The starting design was a nanobody set against a DUF305 domain-containing protein from Micrococcaceae, gripping a largely helical surface with its CDR2 and CDR3 loops.

Target sequence: MNEHGEHAMDIMKKHDPQSYAQIEDPESYFSALGEDIQQQIWDLSDQLIPTRGEEPPLEYVGLVNMAKFRARGQVYQETIYASIPPEPEEMEEMQPPPSEEQ

Starting nanobody: DVQLVESGGGLVQPGGSLRLSCAASGFTISTYRMSWFRQAPGKEREFIGAIMIFGDSTVYADSEKGRFTISRDNSKNTLYLQMNSLRPEDTAVYYCAATRAAMATRPEEYSYWGQGTLVTVSS

Folding the sequences together gives this model.
């Protein structure tokens, strides 16, 4: 299991333990999810890396590193974090119980 | 062109069973989290359950555990919802939806939606 699968598993255990408990083979599931996340990061990095122009070599390396950093953050947000509800303080500020569906 | 088309809705008596289908085109359902939602009159869309990305792991909303079963047939690119022991409160439009988010339960987390199929449970 790669680091992405380990992180996704830890997040699900903490924030959605009921769904985690329903997974028949978590090791296999999160290993496959981790590999998929890695592939998405590579694909998005390739889209975000700017075409080399006239910038100096070191400056271009900085642009590439920034693209990779943004790709990882965006993929994690869309695959792992998007399903986590806002912190309780934010939810209480917006709407008090029991106005939520339950 | 991504498309999800639900079918199998209709009128059913209380205590009856119904199987809904969701045929997908334009993408491969085995690489998406596929989910069922429903919307009763005057209510917001409610998460029923999902089959997770990769493998056949399923998760369900607490209220529907035990009566409803989600499955898929990858060779037909089709998602199913088997509903048993139906009650009048199950009357709703049923939607299938798809996302890349691993734990999505909220409608805004889903990228693709069908048009829905109406299920009416009435004597």
């Amino acid at each position: 299991m790669n680091e992405h699968g380990e992180h996704a598993m830890d997040i699900m255990k903490k924030h959605d333990p009921q769904s985690y408990a329903q997974i028949e083979d978590p090791e296999s599931y999160f290993s496959a999810l981790g590999e998929d996340i890695q592939q998405q990061i590579w694909d998005l990095s390739d889209q975000l890396i700017p075409t080399r122009g006239e910038e100096p070599p070191l400056e271009y390396v900085g642009l590439v590193n920034m693209a990779k950093f943004r790709a990882r953050g965006q993929v994690y947000q869309e695959t792992i974090y998007a399903s986590i509800p806002p912190e309780p303080e934010e939810m209480e500020e917006m709407q008090p119980p029991p106005s939520e569906e339950q | 062109d991504v498309q999800l088309v639900e079918s199998g809705g209709g009128l059913v008596q209380p205590g009856g069973s119904l199987r809904l289908s969701c045929a997908a085109s334009g993408f491969t359902i085995s690489t998406y989290r596929m989910s069922w939602f429903r919307q009763a009159p005057g209510k917001e869309r409610e998460f029923i359950g999902a089959i997770m990305i990769f493998g056949d792991s399923t998760v369900y909303a607490d209220s529907e555990k035990g009566r409803f079963t989600i499955s898929r047939d990858n060779s037909k690119n089709t998602l199913y919802l088997q509903m048993n022991s139906l009650r009048p409160e199950d009357t709703a439009v049923y939607y299938c939806a798809a996302t890349r988010a691993a734990m999505a339960t909220r409608p805004e987390e889903y990228s693709y939606w069908g048009q829905g199929t109406l299920v009416t449970v009435s004597s």

Residues are numbered sequentially along each chain, with no antibody scheme. In CDR2, M52, F54, S57 and V59 lay against target residues between S19 and D36, while framework residues Y60 and D62 hydrogen-bonded to the target's Q22 and Q18. In CDR3, R100 paired with the target's D36, and the residues after it made hydrogen bonds to the target's T79, A82 and S83.

All structures and binding changes here were computed, and none was checked by experiment. Each candidate was built on, and compared with, the best design so far, called the template.

The first candidate carried F54M, replacing a binder ring that rested on the target's A32, L33 and D36. Binding dropped, according to the model. The variant could not be placed reliably, but a flexible methionine may cover that helical patch less well than a flat ring.

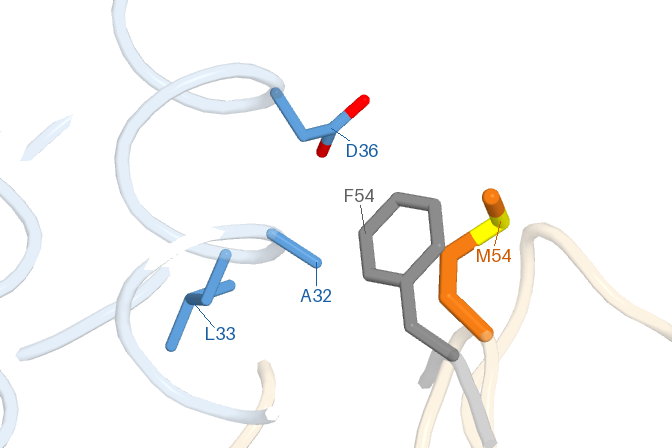
F54M laid onto the template's pose, with the old side chain in gray, the new one in orange and target residues A32, L33 and D36 in blue. Dashes in these pictures mark polar contacts in a single prediction; the text counts only contacts that most of the models share.

R100I removed the binder arginine that formed a salt bridge with the target's D36 and leaned on Q40. Following this edit, the complex was predicted to be less stable. No dependable pose emerged, though losing the charge pair was a plausible cause.

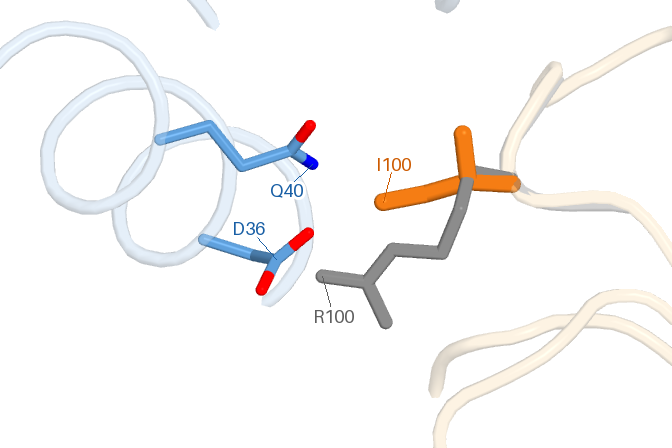
R100I laid onto the template's pose, beside target residues D36 and Q40.

R100W put a large aromatic side chain in place of the same arginine, next to the target's D36 and Q40. The modelled complex was likely looser than the template's. Its geometry was uncertain, but bulk apparently could not stand in for positive charge.

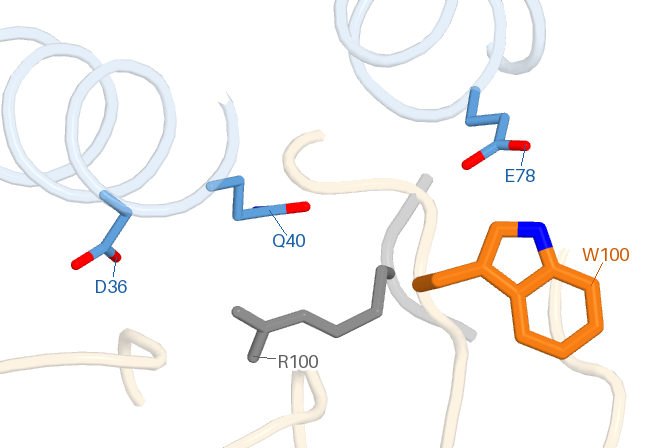
R100W with target residues D36, Q40 and E78.

The next candidate combined F54G, which stripped the ring from the target's A32, L33 and D36, with V59Y, which enlarged a valine touching the target's S19 and Q22. This variant was predicted to bind worse. It had no trustworthy pose, and although losing the ring may have hurt, the two effects could not be separated.

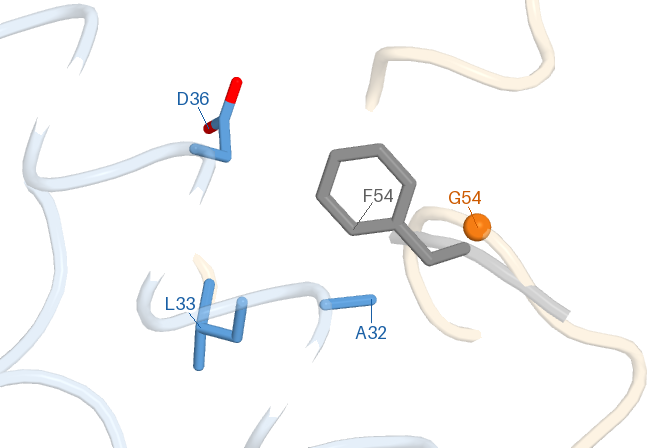
F54G laid onto the template's pose, near target residues A32, L33 and D36.

R106Y replaced a CDR3 arginine that hydrogen-bonded to the backbone of the target's A82. The prediction flagged a possible affinity loss. The new contacts were unresolved, and tyrosine may simply have been unable to reach that backbone in the same way.

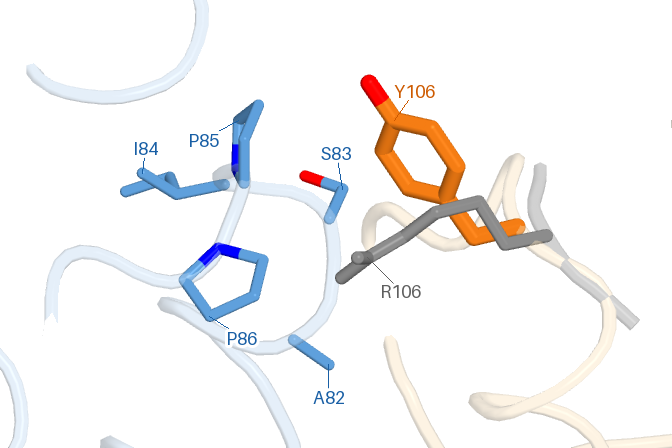
R106Y beside the target stretch from A82 to P86.

R100Y and E109R came together, changing the binder's partner for target D36 and a glutamate that touched target S83 and bonded to its backbone. As far as predicted binding went, the pair was detrimental. No reliable structure showed why, although both edits put polar contacts at risk.

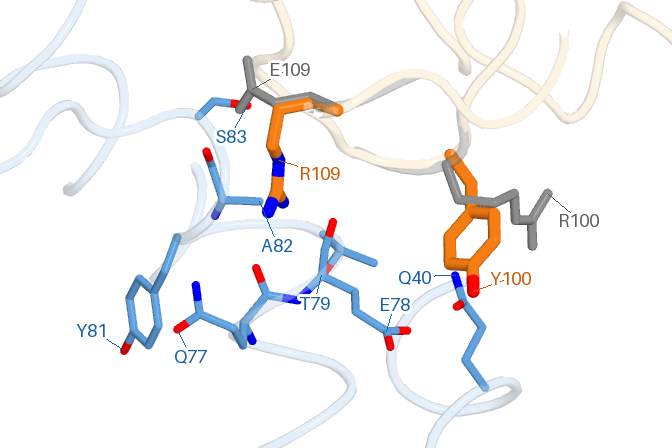
R100Y and E109R laid onto the template's pose, with target residues including Q40, E78 and S83.

S57D added a negative charge where a CDR2 serine lay against the target's I23. Binding held steady in the model, and the template was kept. The aspartate sat near the target's E24, a meeting of like charges that seemed to cost little overall.

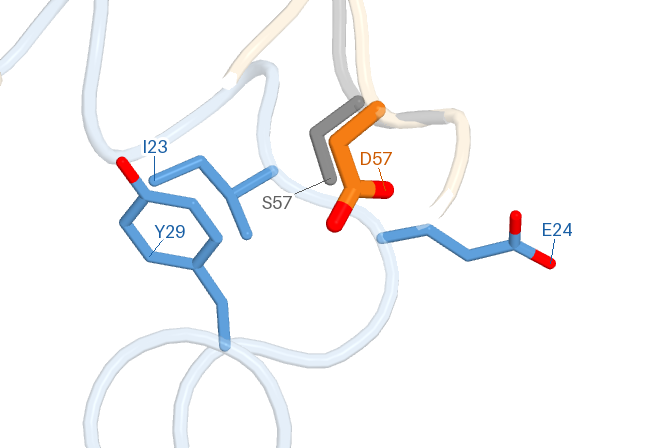
S57D with target residues I23, E24 and Y29.

A101W enlarged a CDR3 alanine that only grazed the target's E78, T79 and S83. After the edit, the computed complex was less stable. With no firm pose to inspect, one guess is that tryptophan lacked room.

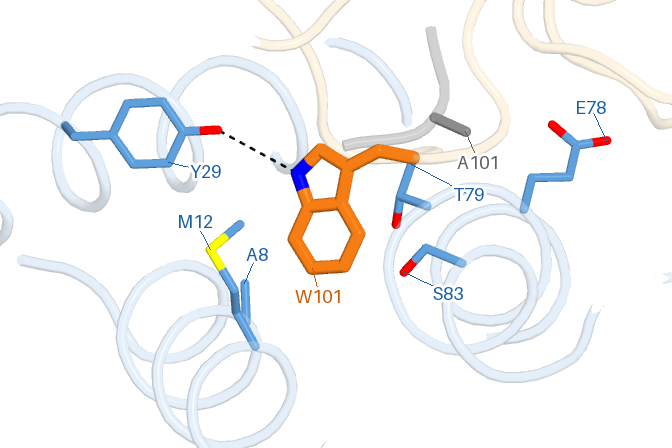
A101W among target residues including E78, T79 and S83.

A101R gave that same lightly touching alanine a long, charged replacement near the target's E78. The complex was expected to be looser than the template's. Its placement was again unclear, but two chemically different losses suggested that size was the problem.

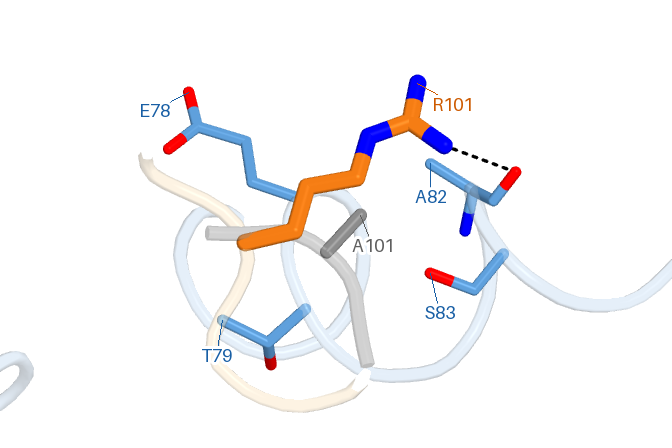
A101R with target residues E78, T79, A82 and S83.

R100Y was then tested alone, replacing the arginine that met the target's D36 and Q40. The upshot was weaker predicted binding. No pose could be trusted, but isoleucine, tryptophan and tyrosine had now all fallen short here, pointing to the salt bridge that none could form.

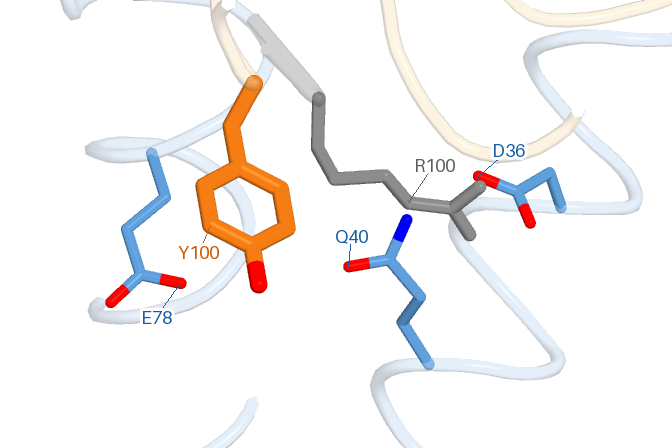
R100Y with target residues D36, Q40 and E78.

Another candidate paired I53P with R106K. The binder's I53 had only brushed the target's Y29, while R106 bonded to the backbone of target A82. The model flagged a possible affinity gain, and both edits entered the template. P53 now rested on Y29, K106 made no lasting target contact, and the binder's M103 gained contact with the target's D16. Proline may have stiffened CDR2 in a useful shape, but neither edit was tested alone, so the credit belongs to the pair.

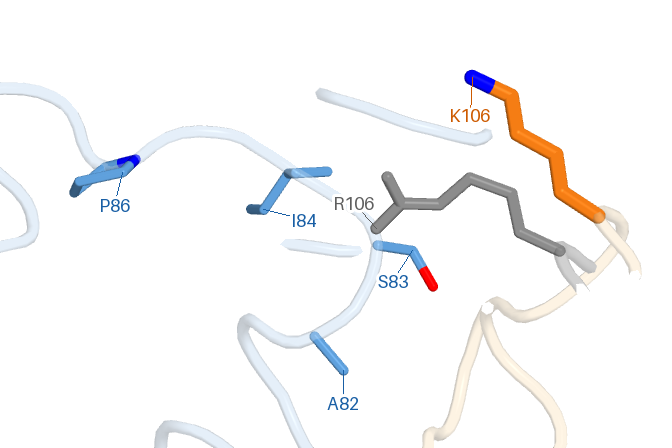
R106K with target residues A82, S83, I84 and P86.

M52L changed a CDR2 methionine that, in this template, lay against the target's Y29. For predicted binding, the edit was beneficial, and it was carried forward. Leucine touched both I23 and Y29 on the target, so its branched, less flexible side chain probably fitted that hydrophobic spot more neatly.

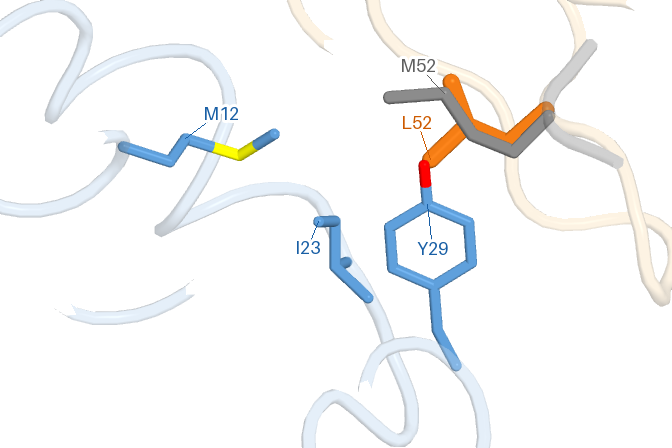
M52L with target residues M12, I23 and Y29.

A102I enlarged a CDR3 alanine whose contact in the template was a backbone-to-backbone hydrogen bond with the target's T79. Binding rose, according to the model, and this candidate became the template. Isoleucine kept the bond and nestled against the target's A8, M12, L33, T79 and I80, apparently filling a mostly hydrophobic pocket between helices. Elsewhere, the binder's S57 gained a hydrogen bond to the backbone of target E24, and its R100 regained contact with target Q40.

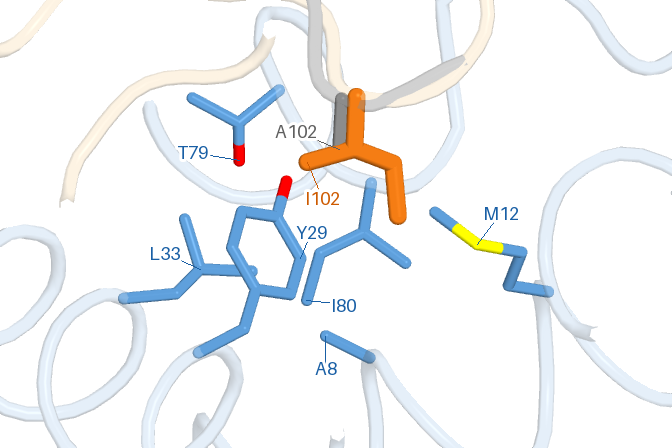
A102I with target residues A8, M12, Y29, L33, T79 and I80.

F54K put a lysine in place of the binder ring that by now covered the target's Y29, A32, L33 and D36. Following the edit, the predicted complex was far less stable. Lysine only skimmed the target's E35 and D36, and the nanobody shifted. Its L52 left target I23 for A32 and L33, its P53 moved from target Y29 to D36, and its S57 lost the bond to target E24. A charged side chain probably suited this largely nonpolar patch poorly, despite the acids nearby.

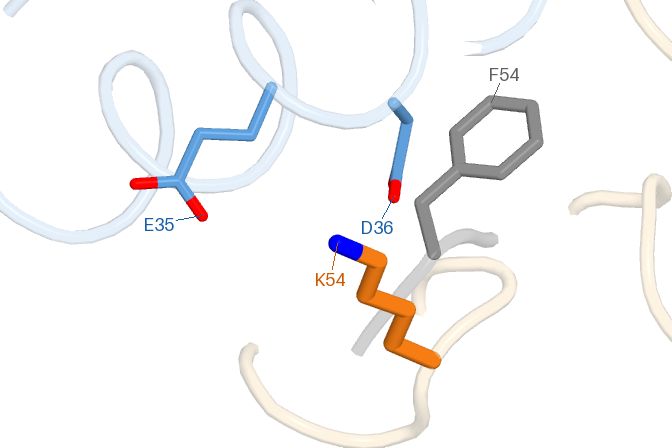
F54K with the template binder laid onto the new pose, beside target residues E35 and D36.

F54T swapped the same ring, spanning target Y29 to D36, for a small polar side chain. The modelled complex was likely looser than the template's. Threonine reached only D36, and the binder also lost P53's contact with target Y29, S57's bond to target E24 and R100's salt bridge. The ring therefore seemed to help seat the residues around it.

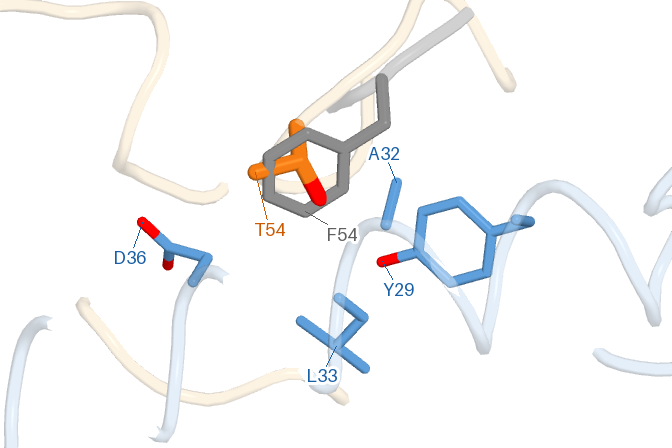
F54T with target residues Y29, A32, L33 and D36.

V59L lengthened the binder valine lying on the target's S19 and Q22. This variant was predicted to bind about the same, so valine stayed. Leucine touched the same residues, suggesting that its extra carbon found nothing more to hold.

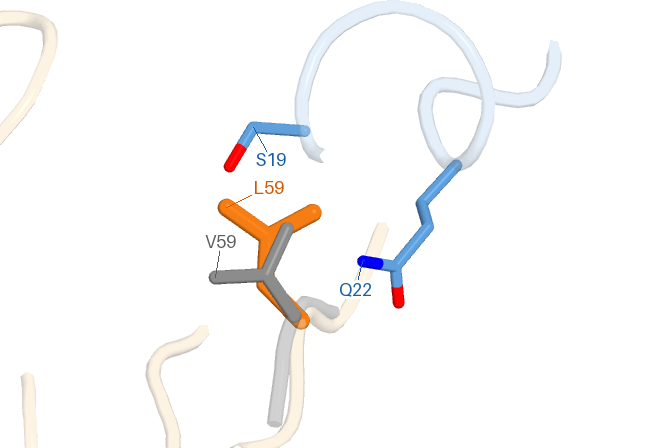
V59L with target residues S19 and Q22.

The best design in the series carried M52L, I53P, A102I and R106K, and its predicted binding was far better than that of the start.

Final nanobody: DVQLVESGGGLVQPGGSLRLSCAASGFTISTYRMSWFRQAPGKEREFIGAILPFGDSTVYADSEKGRFTISRDNSKNTLYLQMNSLRPEDTAVYYCAATRAIMATKPEEYSYWGQGTLVTVSS

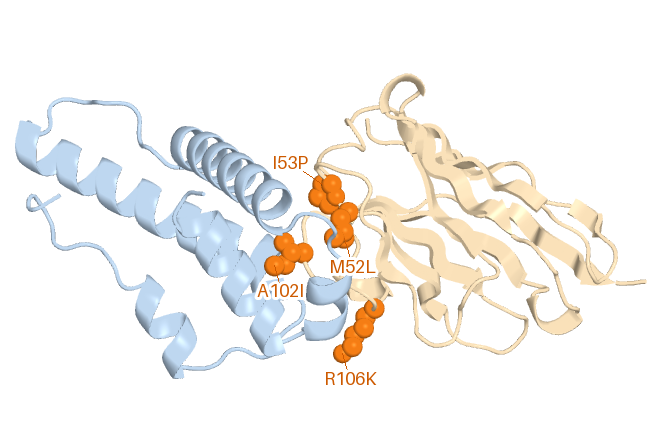
The whole final complex, with the target in pale blue, the binder in pale orange and side chains that differ from the start as orange spheres.

For this target, the predictions favor a hydrophobic center supported by polar contacts. In CDR2, that means phenylalanine at 54 over the target's Y29, A32, L33 and D36, and leucine at 52 against its I23 and Y29. Proline at binder position 53 and lysine at 106 are favored as a pair. In CDR3, the predictions favor isoleucine at 102 for the pocket around the target's M12, L33 and I80, and arginine at 100 for its D36. The binder's M103 and E109 hold target S83 in the confidently modelled final interface, though neither was varied alone.

The predictions argue against smaller, flexible or charged replacements at binder position 54, uncharged ones at 100, bulky ones at 101 and tyrosine at 106. Aspartate at 57 and leucine at 59 appear tolerated, with no expected gain.